User: The target is UPF0102 protein Hipma_1460 from Hippea: MLRLRKKDSNKIGRWAEEKAAHLLKNNGYTIIQRNFHCRDGEIDIIAQKGDLLVFIEVKARFDGSEPLEFVDLKKRSKIIKCAKFYMLKYKISDVDIRFDAIGIIKDATNWIKNAFMEE

The starting nanobody, numbered sequentially, is: QVQLVESGGGLVQAGGSLKVSCAASGRFFNLLRIAWFRQAPGKEREFVSGIDAIGSTEYADSVKGRFTISRDNTKNTVSLQMDSLKPEDTAVYYCAATYPDGEPLVTASNYSYWGQGTQVTVSS

The predicted pose of the binder on its target:
Amino acid sequence: MLRLRKKDSNKIGRWAEEKAAHLLKNNGYTIIQRNFHCRDGEIDIIAQKGDLLVFIEVKARFDGSEPLEFVDLKKRSKIIKCAKFYMLKYKISDVDIRFDAIGIIKDATNWIKNAFMEE
Amino acid sequence: QVQLVESGGGLVQAGGSLKVSCAASGRFFNLLRIAWFRQAPGKEREFVSGIDAIGSTEYADSVKGRFTISRDNTKNTVSLQMDSLKPEDTAVYYCAATYPDGEPLVTASNYSYWGQGTQVTVSS
């Protein structure tokens, strides 16, 4: 088992976020903001394409021990709350939104659109 | 894709006033930071004024107290009211916009979208 130092973990997270950002840009998305922090959570990437606003969770995995498309229920709730806060802060309304997950495994990416929905 | 179109430039006598406007296309105007830059013949482009997504403003020292930047999110416009104009204010005024990434408002290279410019000429 790889033992990651805190420094190495931050480096891997930044690497994965950069790969995800490149994937989004290559697919016609504009990156609006990265690492938006809320009281109880964080959104890794906020992006848009046309009239669609997308909140993206980026996951970095090295061994595939967990499904890349899976975002647990507590994490989903935090992301949804944070997205609502973002939209209130910037007075965004009447817009289509989507919650995605992008999994990064070394040389591969897995982009799950509509990975979860607002309840 | 953000497109920016400036308007309202023209010729005015020193001491006069002029309002330039920047109309932005795009669904998420509210998220843009928008700035005015200007360039006089033979000079480098310089920051004039900027406004971020939450309404915070910055002004170059040379225009403080004379220029006022504002935004109207219902019309997707940013305006620059220029009062007490001086011949030194003569320039092409460019509207610039970008989505925020924590970079300073004053730095031109941080802006992804640019208008064509509008000429402001202040005569003696």
């Amino acid at each position: 088992m790889l033992r990651l130092r805190k420094k190495d973990s931050n480096k891997i997270g930044r690497w994965a976020e950069e790969k995800a950002a490149h994937l989004l840009k290559n697919n016609g998305y504009t990156i609006i903001q990265r690492n938006f922090h809320c009281r109880d959570g964080e959104i890794d990437i906020i992006a848009q394409k046309g009239d669609l606003l997308v909140f993206i969770e980026v996951k970095a995995r090295f061994d595939g021990s967990e499904p890349l498309e899976f975002v647990d229920l507590k994490k989903r709730s935090k992301i949804i709350k944070c997205a609502k806060f973002y939209m209130l802060k910037y007075k965004i309304s009447d817009v289509d939104i989507r919650f995605d997950a992008i999994g990064i495994i070394k040389d591969a990416t897995n982009w799950i659109k509509n990975a979860f929905m607002e309840e | 894709q953000v497109q920016l179109v400036e308007s309202g430039g023209g010729l005015v006598q020193a001491g006069g006033s002029l309002k330039v406007s920047c109309a932005a296309s795009g669904r998420f105007f509210n998220l843009l930071r928008i700035a005015w830059f200007r360039q006089a013949p033979g000079k480098e482009r310089e920051f004039v004024s900027g406004i971020d997504a939450i309404g915070s403003t910055e002004y170059a020292d040379s225009v403080k107290g004379r220029f006022t930047i504002s935004r109207d999110n219902t019309k997707n416009t940013v305006s620059l009211q220029m009062d007490s104009l001086k011949p030194e204010d003569t320039a092409v005024y460019y509207c610039a916009a970008t989505y925020p990434d924590g970079e300073p408002l004053v730095t031109a290279s941080n802006y992804s979208y640019w208008g064509q410019g509008t000429q402001v000429t202040v005569s003696s």

All structures and outcomes here are computed predictions, untested by experiment.

What does the binder mutation Phe28→Tyr do?

Advisor: Phe28→Tyr is predicted to be deleterious. In CDR1, Phe28 nestles against the target's Gln48, Asp51, Leu52, Leu53 and Val95, whereas the tyrosine variant cannot be placed reliably. This largely nonpolar patch may have no room for a hydroxyl. The starting design remains the incumbent.

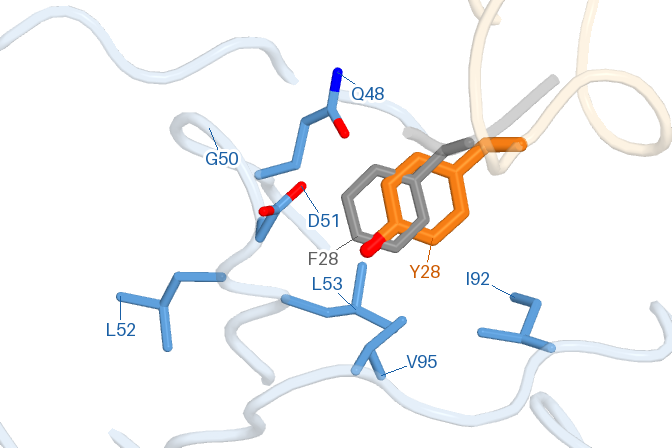
Binder Phe28→Tyr near target Gln48, Leu53 and Val95, with the old side chain gray, the new one orange and target residues blue. Dashes in these pictures mark polar contacts in a single prediction; the description keeps to bonds found in a majority of the models.

User: What about Phe28→Leu with Tyr99→Asp?

Advisor: The pair ranks worse and is dropped. It removes the ring at binder position 28 and the CDR3 ring lying against target Thr30 and Ile32, leaving the binding mode uncertain. Lost packing at either site could be responsible.

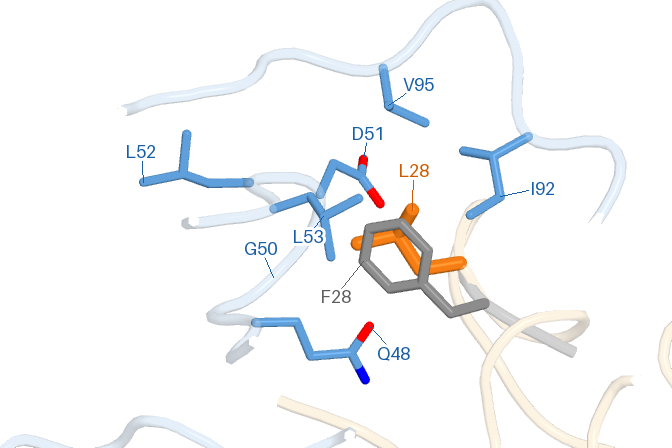
Binder Phe28→Leu near target Gln48, Leu53 and Val95.

User: And Leu31→Met?

Advisor: With Leu31→Met the modelled interaction gets weaker, so leucine stays. This CDR1 residue sits among target Ile32, Tyr86, Tyr90 and Ile92, and methionine yields no dependable complex. Both are hydrophobic, which suggests that leucine's branched shape matters.

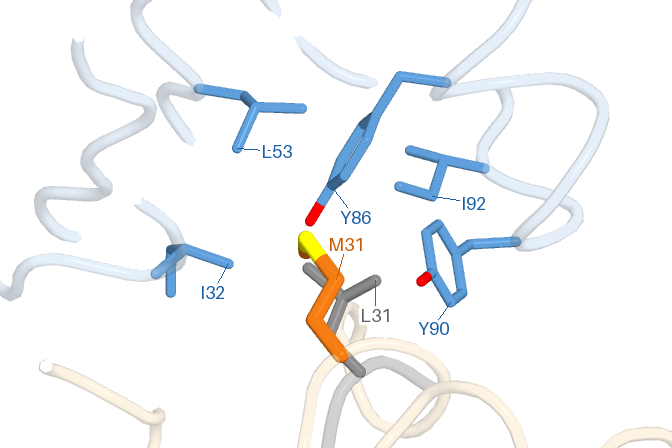
Binder Leu31→Met among target Ile32, Tyr86, Tyr90 and Ile92.

User: How does Tyr113→Asp fare?

Advisor: Tyr113→Asp is predicted to be neutral and is not kept. The CDR3 tyrosine only grazes target Thr30 and aspartate makes no lasting contact, so there seems little to lose.

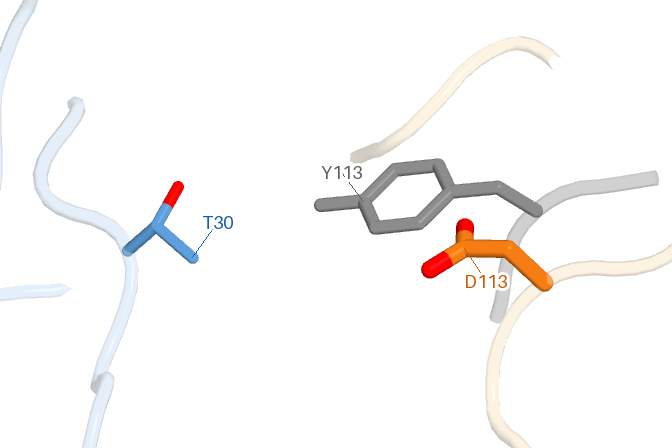
Binder Tyr113→Asp with target Thr30.

User: What happens with Ile54→Leu?

Advisor: Ile54→Leu is a predicted gain and gives a new incumbent. In CDR2, isoleucine rests on target Tyr90, while leucine reaches Lys89 as well. Moving the branch outward may fit this helix better, apparently outweighing the loss of binder Asn30's hydrogen bond to the target's Lys91 backbone.

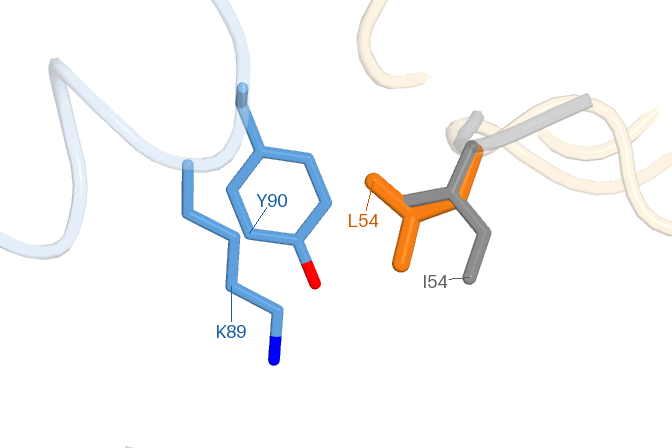
Binder Ile54→Leu beside target Lys89 and Tyr90.

User: And Arg27→Tyr on that design?

Advisor: Arg27→Tyr ranks about the same, so the incumbent stands. The CDR1 arginine lies against target Asp51, forms a salt bridge with it and hydrogen-bonds to the Asp94 backbone. Tyrosine instead leans on target Gly50 and Asp51, and binder Phe28 picks up packing against target Asp51 and Leu52. The packing may roughly repay the lost polar bonds.

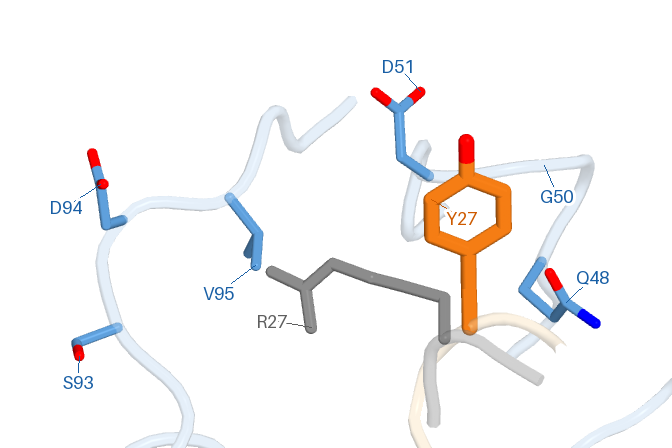
Binder Arg27→Tyr near target Gly50, Asp51 and Asp94.

User: What about Asn30→Ser plus Tyr113→Leu?

Advisor: Together they are a predicted loss and are discarded. The incumbent's Asn30, in CDR1, hydrogen-bonds to the backbone of target Tyr90, a residue that serine merely brushes. Binder Leu113 loses the faint contact with target Thr30. Serine may be too short for the bond, though its effect is not isolated.

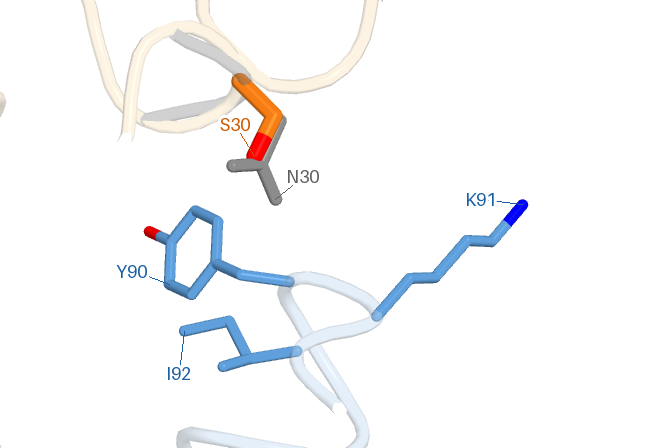
Binder Asn30→Ser near target Tyr90, Lys91 and Ile92.

User: How about Arg27→Tyr, Tyr99→Trp and Asp101→Glu together?

Advisor: The modelled interaction gets stronger, and all three enter the incumbent. Binder Tyr27 again trades polar bonds for packing on target Gly50 and Asp51. In CDR3, Trp99 covers target Thr30 and Ile32 as tyrosine did, and Glu101 skims target Ile32, Gln33 and Arg34, where aspartate had no stable contact. Binder Phe28 adds packing on target Asp51 and Leu52, and binder Pro100 on target Ile32. Broader packing plausibly helps, but this variant cannot apportion the credit.

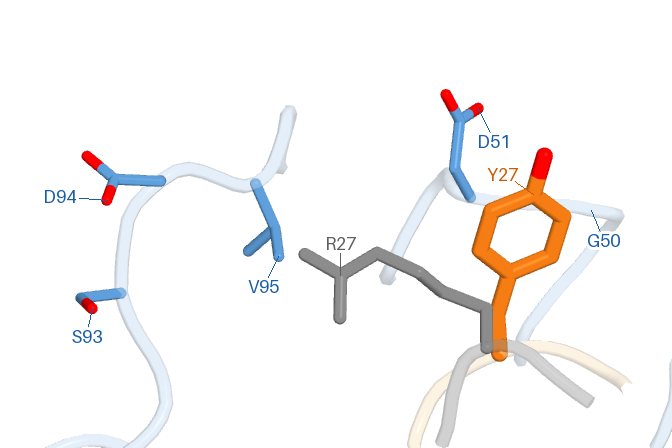
Binder Arg27→Tyr beside target Gly50, Asp51 and Val95.

User: What do Tyr27→Arg, Trp99→Phe and Glu101→Asp do?

Advisor: This variant ranks worse and is set aside. Binder Arg27 restores its bonds to target Asp51 and Asp94, binder Phe99 still meets target Thr30 and Ile32, and binder Asp101 only grazes target Arg34. Two packing contacts disappear, which may explain the result: binder Phe28 with target Leu52, and binder Pro100 with target Ile32.

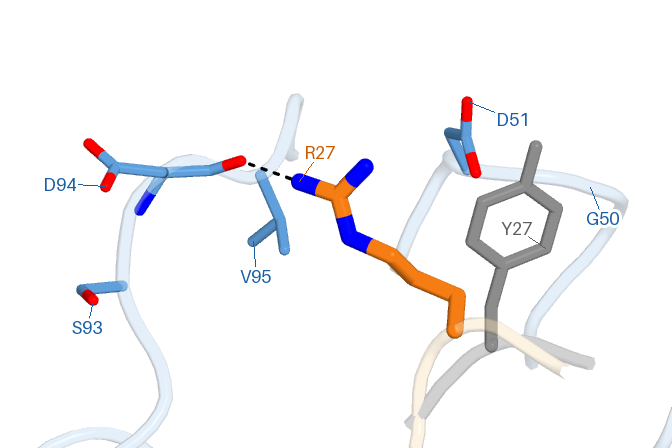
Binder Tyr27→Arg near target Gly50, Asp51 and Asp94.

User: And Phe28→Asn with Leu31→Glu?

Advisor: They bring a large predicted loss, and neither is kept. No credible placement remains. The original side chains meet nonpolar target residues such as Leu53, Val95, Ile32 and Ile92, where polar or charged replacements would probably shed water for little return.

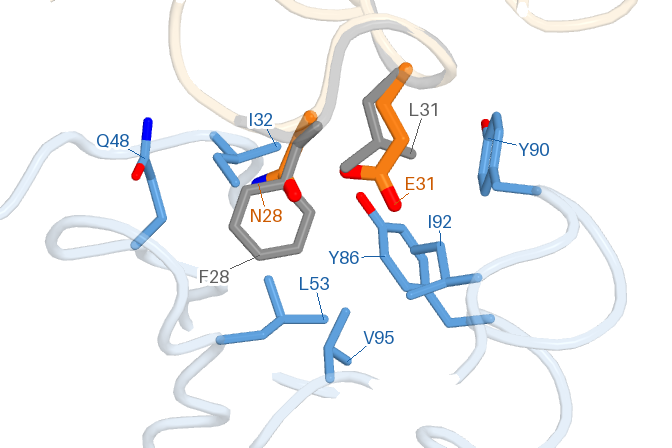
Binder Phe28→Asn and Leu31→Glu, laid onto the earlier design's pose, near target Ile32, Leu53, Tyr90 and Val95.

User: What does Ser112→Asp do?

Advisor: Ser112→Asp is predicted to be deleterious, so serine stays. Neither residue at this CDR3 position steadily touches the target, and the contacts do not explain the result.

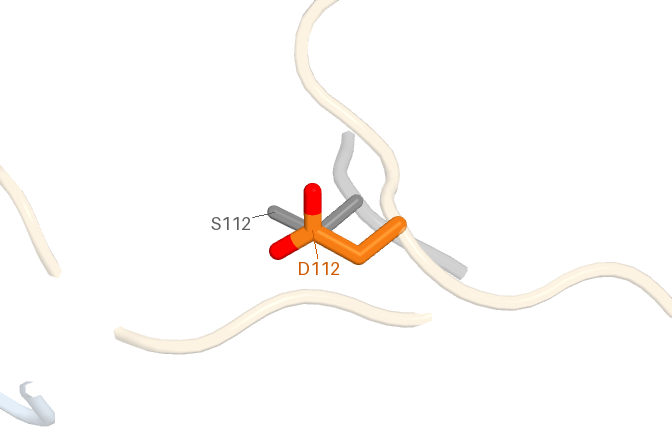
Binder Ser112→Asp, with no target residue close enough to draw.

User: What about Tyr27→Arg alone?

Advisor: Tyr27→Arg makes the modelled interaction weaker, and tyrosine is retained. Arginine regains its bonds to target Asp51 and Asp94 and touches Val95, but leaves Gly50, while binder Phe28 loses target Leu52. Tyrosine may help seat its neighbour. Since the two residues tied earlier, its advantage seems to depend on the accompanying CDR3 mutations.

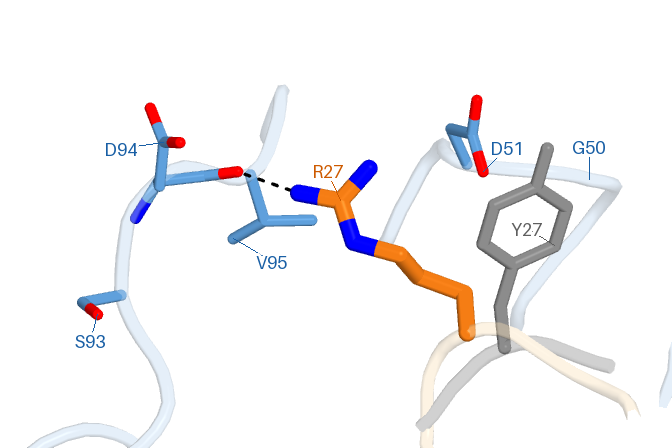
Binder Tyr27→Arg with target Gly50, Asp51, Asp94 and Val95.

User: And Tyr27→Arg with Arg33→Ser and Pro100→Val?

Advisor: The combination ranks worse, leaving the incumbent unchanged. Binder Arg27 recovers its polar bonds, and binder Phe28 again loses target Leu52. Valine touches target Ile32 more lightly than proline does, although binder Glu101 now rests on target Gln33. CDR1 position 33 has no persistent contact either way. Arginine is unfavourable alone, so the other mutations' effects are unclear.

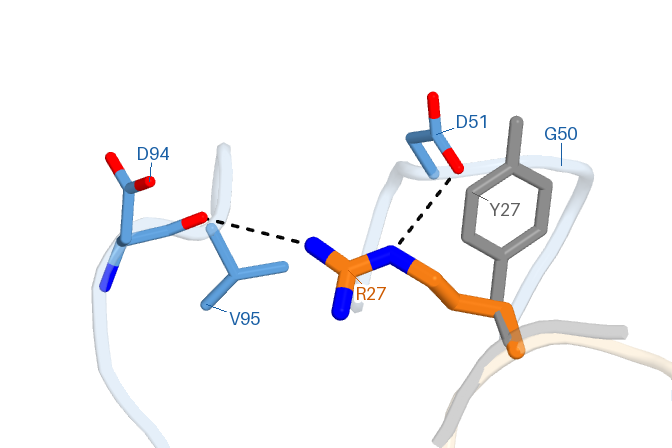
Binder Tyr27→Arg beside target Gly50, Asp51 and Asp94.

User: How do Tyr27→Trp and Phe28→Trp fare?

Advisor: The two tryptophans rank far worse and are rejected. The incumbent's rings fit against the target's Gly50–Asp51 loop and nearby strands, while the variant finds no convincing orientation. Adjacent bulky indoles may crowd this site.

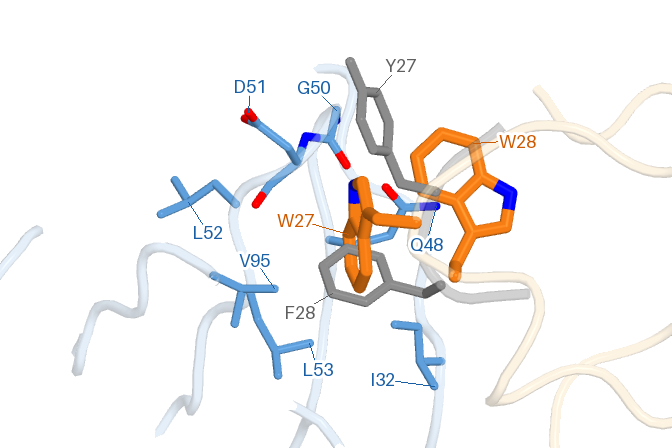
Binder Tyr27→Trp and Phe28→Trp, laid onto the earlier design's pose, near target Gly50, Asp51, Leu53 and Val95.

User: What about Phe28→Tyr, Pro100→Ala and Tyr113→Thr?

Advisor: The modelled interaction gets much weaker, and the incumbent holds. The variant alters binder residues touching the target's Leu53 patch, Ile32 and, faintly, Thr30, and its own contacts cannot be assigned. Phe28→Tyr is a likely contributor, given its earlier predicted loss alone.

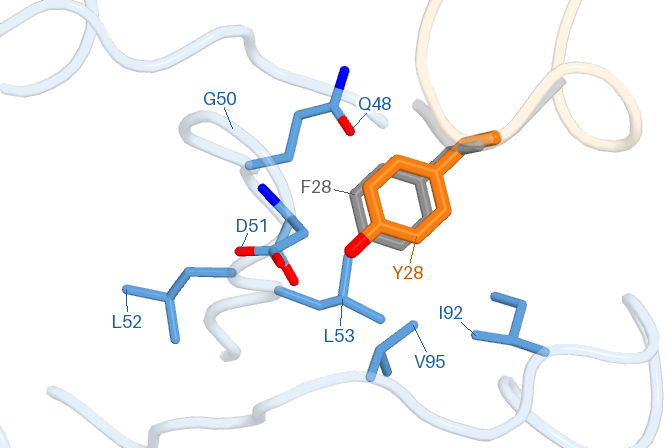
Binder Phe28→Tyr among target Gln48, Leu52, Leu53 and Val95.

User: And Thr98→Ala with Pro100→Ile?

Advisor: This CDR3 pair is predicted to be beneficial and joins the incumbent. Proline lies on target Ile32, whereas isoleucine reaches target Gln33 and Tyr90, adding a hydrophobic partner for a ring that CDR1 and CDR2 already contact. Binder position 98 makes no steady contact before or after. Isoleucine is the more visible explanation, but alanine could contribute through loop shape.

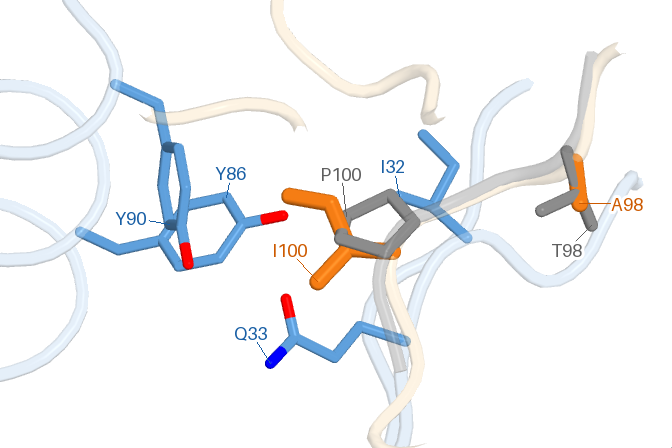
Binder Pro100→Ile and Thr98→Ala with target Ile32, Gln33, Tyr86 and Tyr90.

User: What does Leu31→Trp do?

Advisor: Leu31→Trp is a large predicted loss and is not adopted. Leucine's contacts with target Ile32, Tyr86, Tyr90 and Ile92 give way to an unreliable complex, probably because tryptophan is too big for that space.

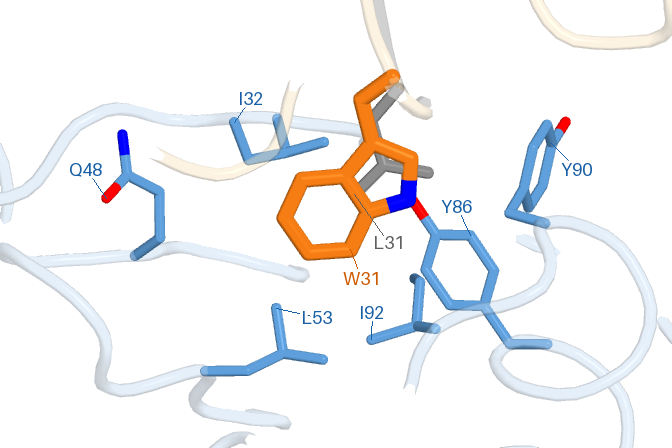
Binder Leu31→Trp among target Ile32, Tyr86, Tyr90 and Ile92.

User: Which design is best overall, and what does this target want?

Advisor: The best design is: QVQLVESGGGLVQAGGSLKVSCAASGYFFNLLRIAWFRQAPGKEREFVSGIDALGSTEYADSVKGRFTISRDNTKNTVSLQMDSLKPEDTAVYYCAAAWIEGEPLVTASNYSYWGQGTQVTVSS

It carries Arg27→Tyr, Ile54→Leu, Thr98→Ala, Tyr99→Trp, Pro100→Ile and Asp101→Glu. It ranks far better than the start, with moderate confidence in its predicted interface.

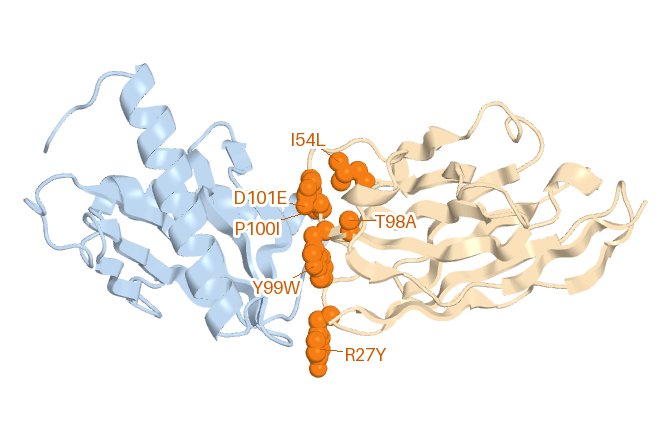
The whole final complex, with the target pale blue, the binder pale orange and side chains that differ from the start as orange spheres.

The predictions favor two closely fitted hydrophobic anchors in CDR1: Phe28 against the target's Leu52, Leu53 and Val95 patch, and Leu31 among target Ile32, Tyr86, Tyr90 and Ile92. Beside them, binder Asn30 hydrogen-bonds to the target's Tyr90 and Lys91 backbone, and binder Tyr27 is preferred over a salt-bridging arginine once Trp99 and Glu101 are present.

Around that core, they favor nonpolar side chains surrounding target Tyr90, supplied by binder Ala53, Leu54 and Ile100, and an aromatic at binder position 99 over target Thr30 and Ile32. The support for Trp99 and Ile100 comes only from combined mutations.

They disfavor aspartate at binder position 112 and, above all, changes to the anchors' size, shape or polarity: every variant that alters Phe28 or Leu31, even conservatively, is a predicted loss.